Computational redesign of a minibinder against a bacterial toxin

The target is Toxin, from Bacteria, and the binder is a 75-residue minibinder.

Target sequence: MKTVLFAPEALNDLDDIWLHIAQDSLFRTDRFIDELRGLCEEKLVLFPKMGGARGYLAEGVLAFPHGSYLIYYRVRQAAVEIIRVMHGSVDVENALP

Starting binder sequence: MPAQVLRNIVGNVDDFLKQDHPLDDYQMMKRIVKKLVKLIDASPDRNDPEYKRLRAKFLKQIEELEAEVEKLKAQ

No laboratory measurement supports any structure, contact or ranking described here; all of them were computed.

1. The first design carried p.Met1Phe, in the loop that opens the binder. By the score it was level with the parent, which here was the starting sequence, and the parent was kept. The mutation exchanged a flexible nonpolar side chain for an aromatic one. Neither version was placed reliably against the target, so no contact can be credited to either residue. Since both side chains are nonpolar, a small effect is perhaps unsurprising.

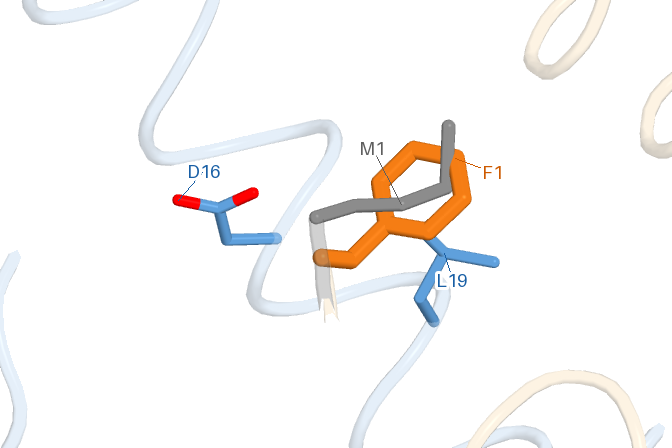
The p.Met1Phe mutation, with the old side chain in gray, the new one in orange and the target's Asp16 and Leu19 in blue. Dashes in these pictures mark polar contacts in a single prediction; the text follows the consensus of the predictions, so the two can differ.

2. Two mutations in the binder's first helix, p.Ile9Asp and p.Phe16Tyr, were made together. The design scored below the parent, which stayed in place. The first put a negative charge where there had been a greasy side chain; the second added a hydroxyl group to an aromatic ring. The models gave no dependable contacts before or after. A charge is costly to bury, which may have counted against Asp9, but the pair was not separated and Tyr16 may have contributed.

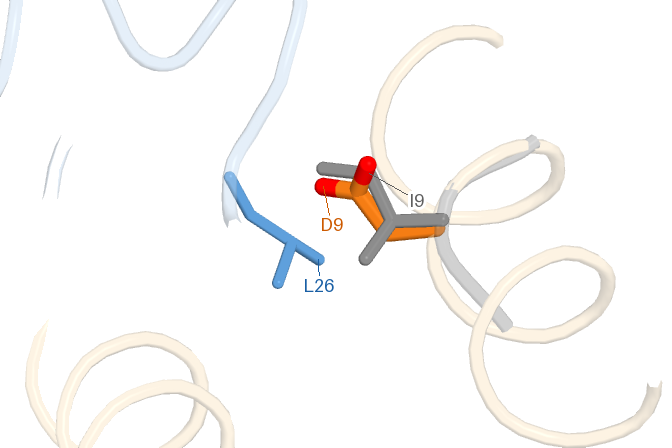
The p.Ile9Asp mutation, with the old binder laid onto the new pose and the target's Leu26 drawn.

3. In the second helix, p.Arg31Val and p.Ile32Arg together moved a positive charge one position along the chain. This design was inferior by the score, and the parent was retained. Binder position 31 lost its charge while position 32 gained one in place of a branched nonpolar side chain. With no trustworthy pose for either version, the contacts cannot say which change mattered. One plausible reading is that position 32 is better served by a nonpolar group than by a charged one.

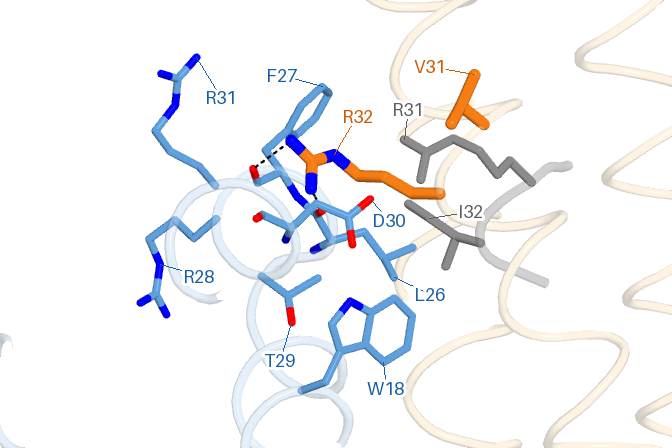
The p.Arg31Val and p.Ile32Arg mutations, with the target's Trp18, Leu26, Phe27, Arg28, Thr29, Asp30 and Arg31 drawn.

4. The next design joined p.Asn12Asp in the first helix to p.Ile32Met in the second. It was predicted to weaken binding, so the parent did not change. Asp12 brought a negative charge in place of a neutral polar side chain, whereas Met32 stayed nonpolar but gave up the branched shape of isoleucine. Neither residue had a reliable position at the interface in either model. The contacts therefore leave the result unexplained, and the two mutations cannot be told apart.

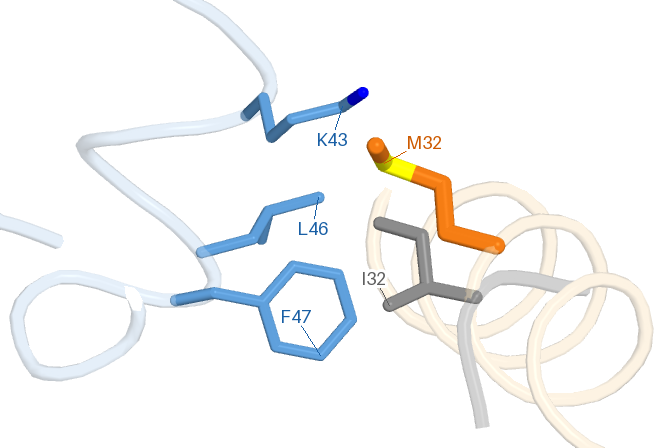
The p.Ile32Met mutation, with the old binder laid onto the new pose and the target's Lys43, Leu46 and Phe47 drawn.

5. A single mutation, p.Leu36Glu, was made in the second helix. The modelled interaction got weaker, and the parent carried on unchanged. A nonpolar side chain had been replaced by a negatively charged one. Although no firm contacts were available for comparison, this mutation stood alone, so the drop belongs to position 36. The likeliest reason is that the position prefers a nonpolar side chain to a charge.

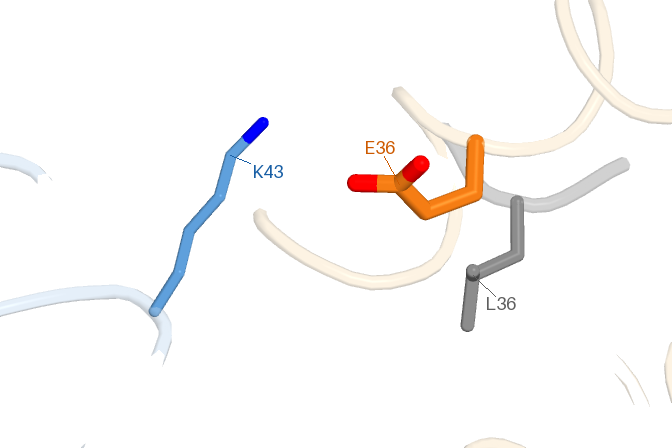
The p.Leu36Glu mutation, with the old binder laid onto the new pose and the target's Lys43 drawn.

6. Binder position 9 was changed again, this time alone, by p.Ile9Arg. The design scored below the parent and was set aside. Arginine is long and positively charged, the opposite charge to the aspartate tried there earlier. Again the models offered no secure contacts for the old or the new residue. Because both charged versions did worse, the position probably favors a nonpolar side chain, although the aspartate came with a second mutation.

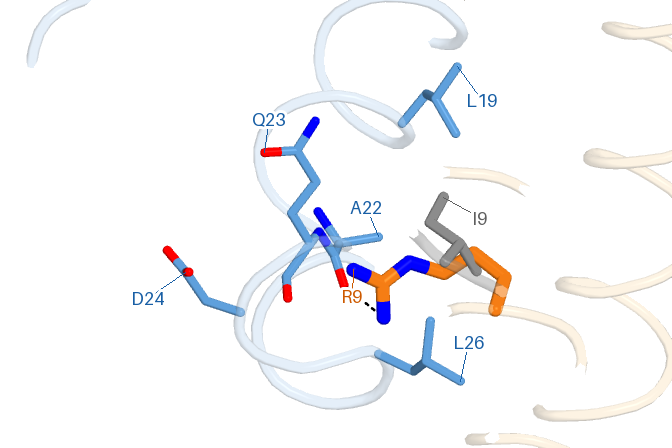
The p.Ile9Arg mutation, with the target's Leu19, Ala22, Gln23, Asp24 and Leu26 drawn.

7. Two phenylalanines entered the second helix together through p.Ile32Phe and p.Leu36Phe. By the score this design was inferior, and the parent remained the starting sequence. Both mutations kept the nonpolar character and added a flat, bulky ring. No contact could be assigned with confidence on either side of the change. Size is a possible cause, since greasiness was preserved, but which ring did the harm cannot be decided.

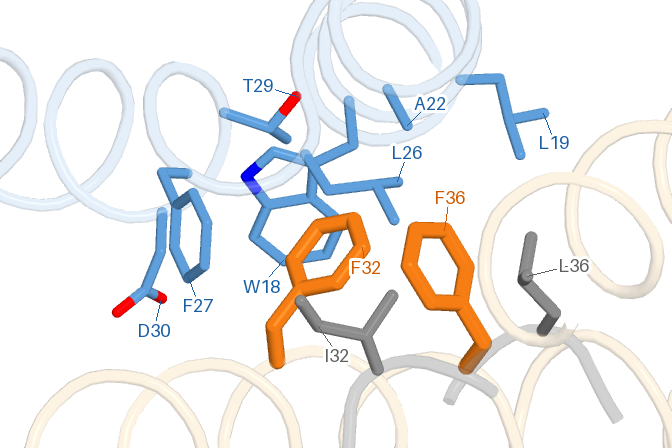
The p.Ile32Phe and p.Leu36Phe mutations, with the target's Trp18, Leu19, Ala22, Leu26, Phe27, Thr29 and Asp30 drawn.

8. The opening loop was revisited with p.Met1Ser. Its score was essentially that of the parent, which was kept. Serine is small and polar, quite unlike methionine or the phenylalanine tried before it. The parent's Met1 had no reliable placement, and the new Ser1 made no lasting contact with the target. That such different side chains scored alike suggests that this end of the binder has little influence on the prediction.

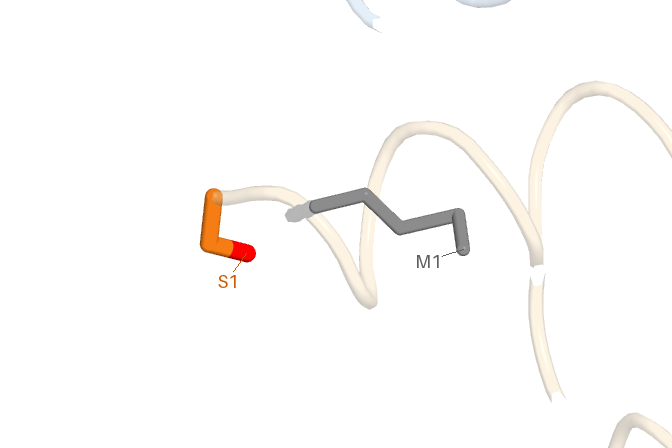
The p.Met1Ser mutation, with the old binder laid onto the new pose and no target residue close enough to be drawn.

9. This design paired p.Asn8Ala in the first helix with p.Ile32Tyr in the second. It was predicted to diminish binding, and the parent was not replaced. Ala8 removed a polar side chain, while Tyr32 introduced a large ring bearing a hydroxyl group. The interface was not modelled securely for either version. Loss of hydrogen-bonding ability at position 8 and added bulk at position 32 are both possible causes, and nothing here separates them.

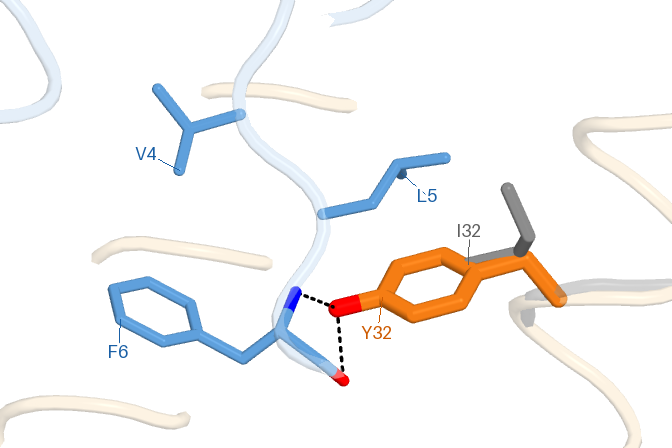
The p.Ile32Tyr mutation, with the old binder laid onto the new pose and the target's Val4, Leu5 and Phe6 drawn.

10. In the first helix, p.Leu6Val shortened a nonpolar side chain. The score hardly moved, and the parent was carried forward as before. Leu6 had no dependable contacts, and Val6 did not settle against any target residue. A modest trim at a position without steady contact would be expected to matter little, which agrees with the result.

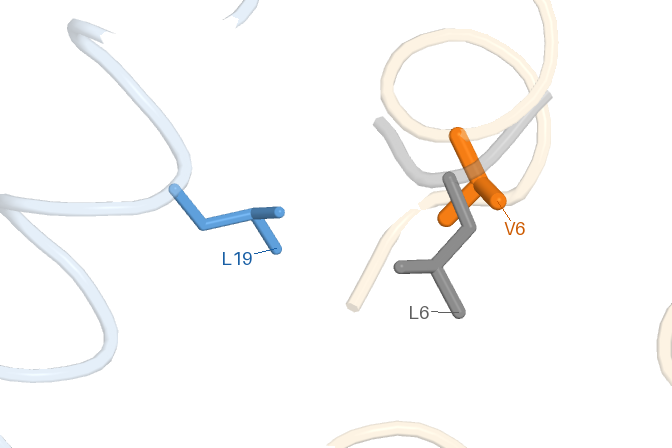
The p.Leu6Val mutation, with the target's Leu19 drawn.

11. Position 36 of the binder was tested once more, with p.Leu36Val alone. This design was superior by the score and became the new parent. The earlier Leu36 had no reliable placement, whereas Val36 was modelled against the target's Trp18 and Leu19, both helical and nonpolar. Valine keeps the greasy character that glutamate lacked, and it is smaller than phenylalanine. A compact nonpolar side chain therefore seems to suit this part of the target.

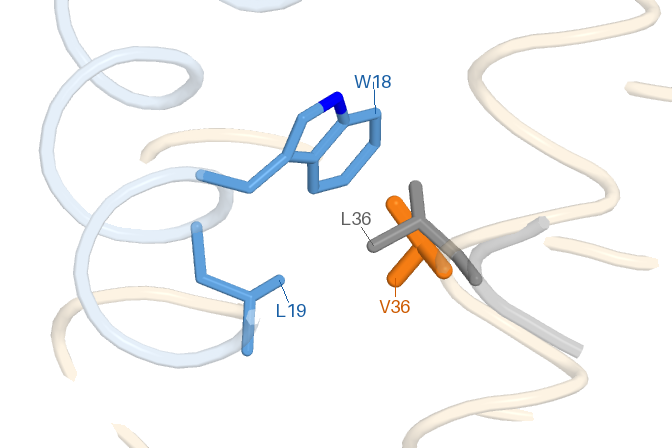
The p.Leu36Val mutation, with the target's Trp18 and Leu19 drawn.

12. Working from the Val36 parent, p.Arg31Tyr and p.Lys35Met removed two positive charges from the second helix. The design scored far below the parent, which was retained. In the parent, Arg31 formed a salt bridge with the target's Asp30, and Lys35 lay against Trp18. Neither replacement could be placed with confidence. Tyrosine and methionine are uncharged and cannot restore a salt bridge to Asp30, a likely part of the loss, though the two mutations were not tested separately.

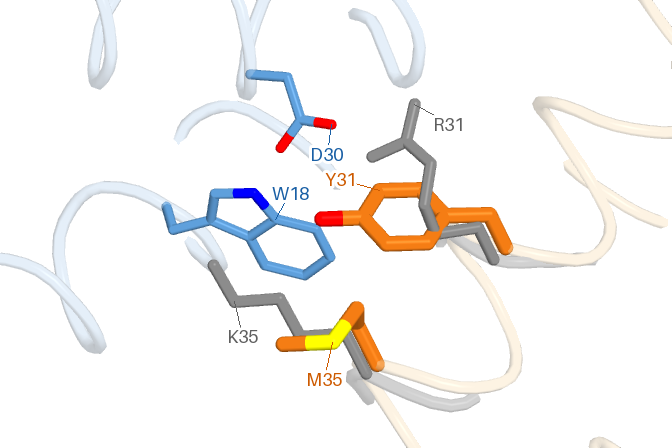
The p.Arg31Tyr and p.Lys35Met mutations, with the target's Trp18 and Asp30 drawn.

13. Two first-helix mutations followed, p.Asn8Phe and p.Val13Ala. Together they were predicted to weaken binding greatly, and the parent stayed. Before the change, Asn8 hydrogen-bonded to the target's Gln23, while Val13 had only a marginal contact with Leu26. Both new residues lacked a reliable position. Phenylalanine's side chain cannot form the hydrogen bond that asparagine made, which may explain some of the drop; how much the smaller Ala13 added is unknown.

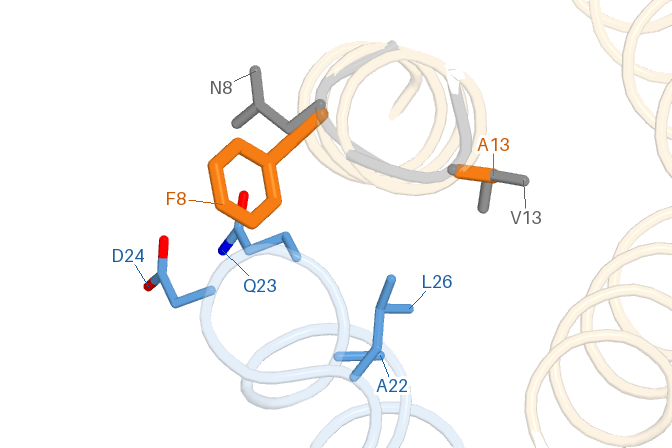
The p.Asn8Phe and p.Val13Ala mutations, with the variant laid onto the earlier design's pose and the target's Ala22, Gln23, Asp24 and Leu26 drawn.

14. The next design combined p.Val5Ile in the first helix with p.Lys35Arg in the second. It was on a par with the parent, which was not replaced. Ile5 touched the same target residues as Val5, Leu19 and Gln23. Arg35 kept the contact with Trp18 and was also modelled in salt bridges with Asp15 and Asp30. Those added charge pairs brought no visible gain, and the contacts do not show why.

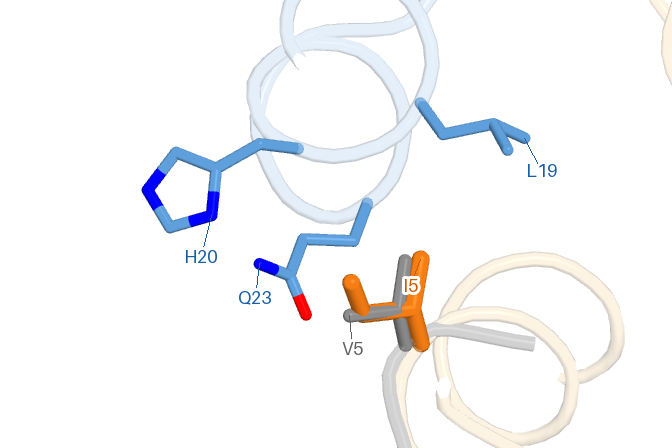
The p.Val5Ile mutation, with the target's Leu19, His20 and Gln23 drawn.

15. Here p.Val5Ile returned, now accompanied by p.Met29Val in the second helix. The modelled interaction got much stronger, and this design became the parent. Ile5 again lay against Leu19 and Gln23, and Val29 met the same loop residues as Met29 had, Leu26 and Phe27. Elsewhere, Asn8 packed against Gln23, the Asn12 side chain hydrogen-bonded to the backbone of Ala22, and Val13 rested on Leu26, while Ile32 lost its contact with Phe27. Val5Ile had shown no gain beside Lys35Arg, so Met29Val may matter more, but it was never tried alone.

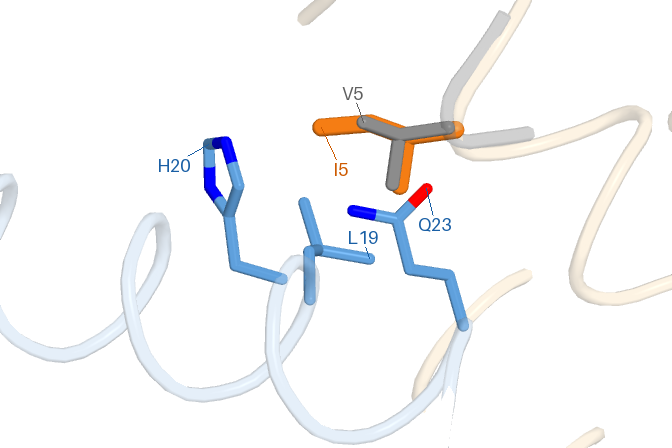
The p.Val5Ile mutation, with the target's Leu19, His20 and Gln23 drawn.

16. A mutation in the third helix, p.Val69Ile, enlarged a nonpolar side chain slightly. The design neither rose nor fell appreciably, and the parent was kept. Neither Val69 nor Ile69 made steady contact with the target. With the residue away from the interface, a small change in size had little opportunity to affect the predicted binding.

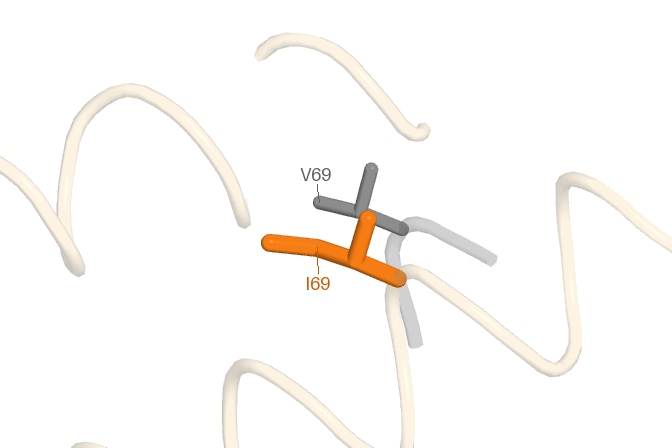
The p.Val69Ile mutation, with no target residue close enough to be drawn.

17. Next came p.Asn12Ala in the first helix and p.Met28Gln in the second. The pair was predicted to strengthen binding, and the design replaced the parent. The Asn12 side chain had hydrogen-bonded to the backbone of Ala22 and Gln23 and packed on Leu26; Ala12 kept only the Leu26 contact. Gln28 retained Met28's contact with Phe27 and added a hydrogen bond to Asp30, while Arg31 lost its salt bridge with that same aspartate. The new polar contact may have offset the losses, but the separate effects are unknown.

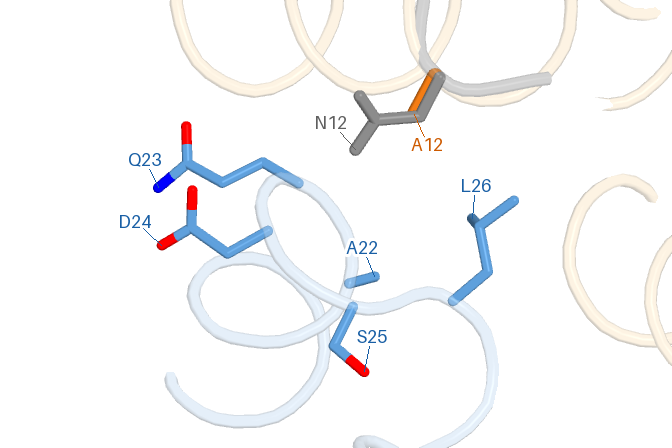
The p.Asn12Ala mutation, with the target's Ala22, Gln23, Asp24, Ser25 and Leu26 drawn.

18. Two aromatic mutations in the second helix, p.Ile32Trp and p.Val36Phe, were then combined. This design scored far below the parent, which was retained. In the parent, Ile32 packed on Trp18 and Leu26, and Val36 on Trp18. Neither new ring had a trustworthy position. Both are much larger than the side chains they replaced, so crowding is a reasonable inference, though the blame cannot be divided.

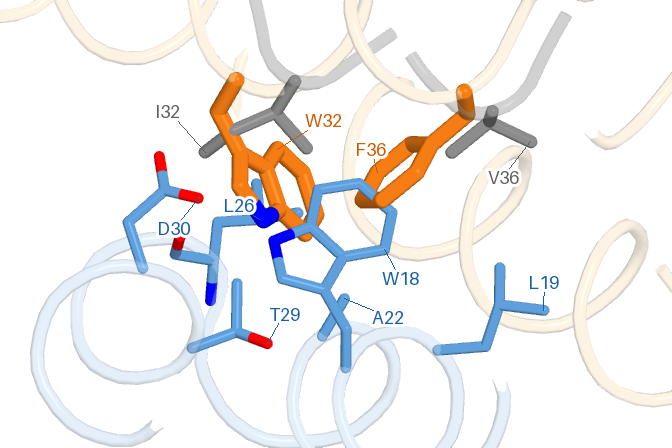
The p.Ile32Trp and p.Val36Phe mutations, with the variant laid onto the earlier design's pose and the target's Trp18, Leu19, Ala22, Leu26, Thr29 and Asp30 drawn.

The best design overall was the one from paragraph 17, which combines Ile5, Ala12, Gln28, Val29 and Val36. It scored far above the starting sequence, and its interface was modelled with confidence.

Best binder sequence: MPAQILRNIVGAVDDFLKQDHPLDDYQQVKRIVKKVVKLIDASPDRNDPEYKRLRAKFLKQIEELEAEVEKLKAQ

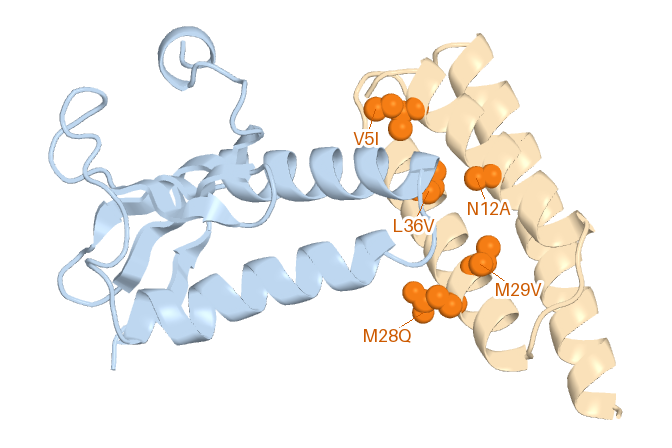
The whole final complex, with the target in pale blue, the binder in pale orange and the side chains that differ from the start as orange spheres.

The predictions favor a binder whose first two helices cover a largely nonpolar patch on this target, made of Trp18, Leu19, Ala22, Leu26 and Phe27, with Gln23 and Asp30 offering polar contacts. In the first helix, Ile5 and Ile9 should stay nonpolar; arginine alone at position 9 scored worse. Ala12 and Val13 meet Leu26, and Phe16 meets Phe27. Asn8 is worth keeping for its hydrogen bond to Gln23, since both designs that replaced it fell, though each carried another mutation.

In the second helix, position 36 gives the clearest lesson: valine improved the score and glutamate lowered it, each tested alone, while phenylalanine appeared only in poorer pairs. Ile32 is best left as it is, because arginine, methionine, phenylalanine, tyrosine and tryptophan all featured in weaker designs, never by themselves. Val29 suits Leu26 and Phe27, and Leu39 adds nonpolar contact with Trp18 and Leu19. Asp30 appears to want a polar or positively charged partner, such as Gln28 or Arg31. Lys35 packs on Trp18, and arginine there earned nothing extra beside Ile5.

What to avoid, on these predictions, is charge at positions 9 and 36 and large rings at positions 32 and 36. Changes at positions 1, 6 and 69 made little difference, so effort is better spent on the first two helices where they face the patch.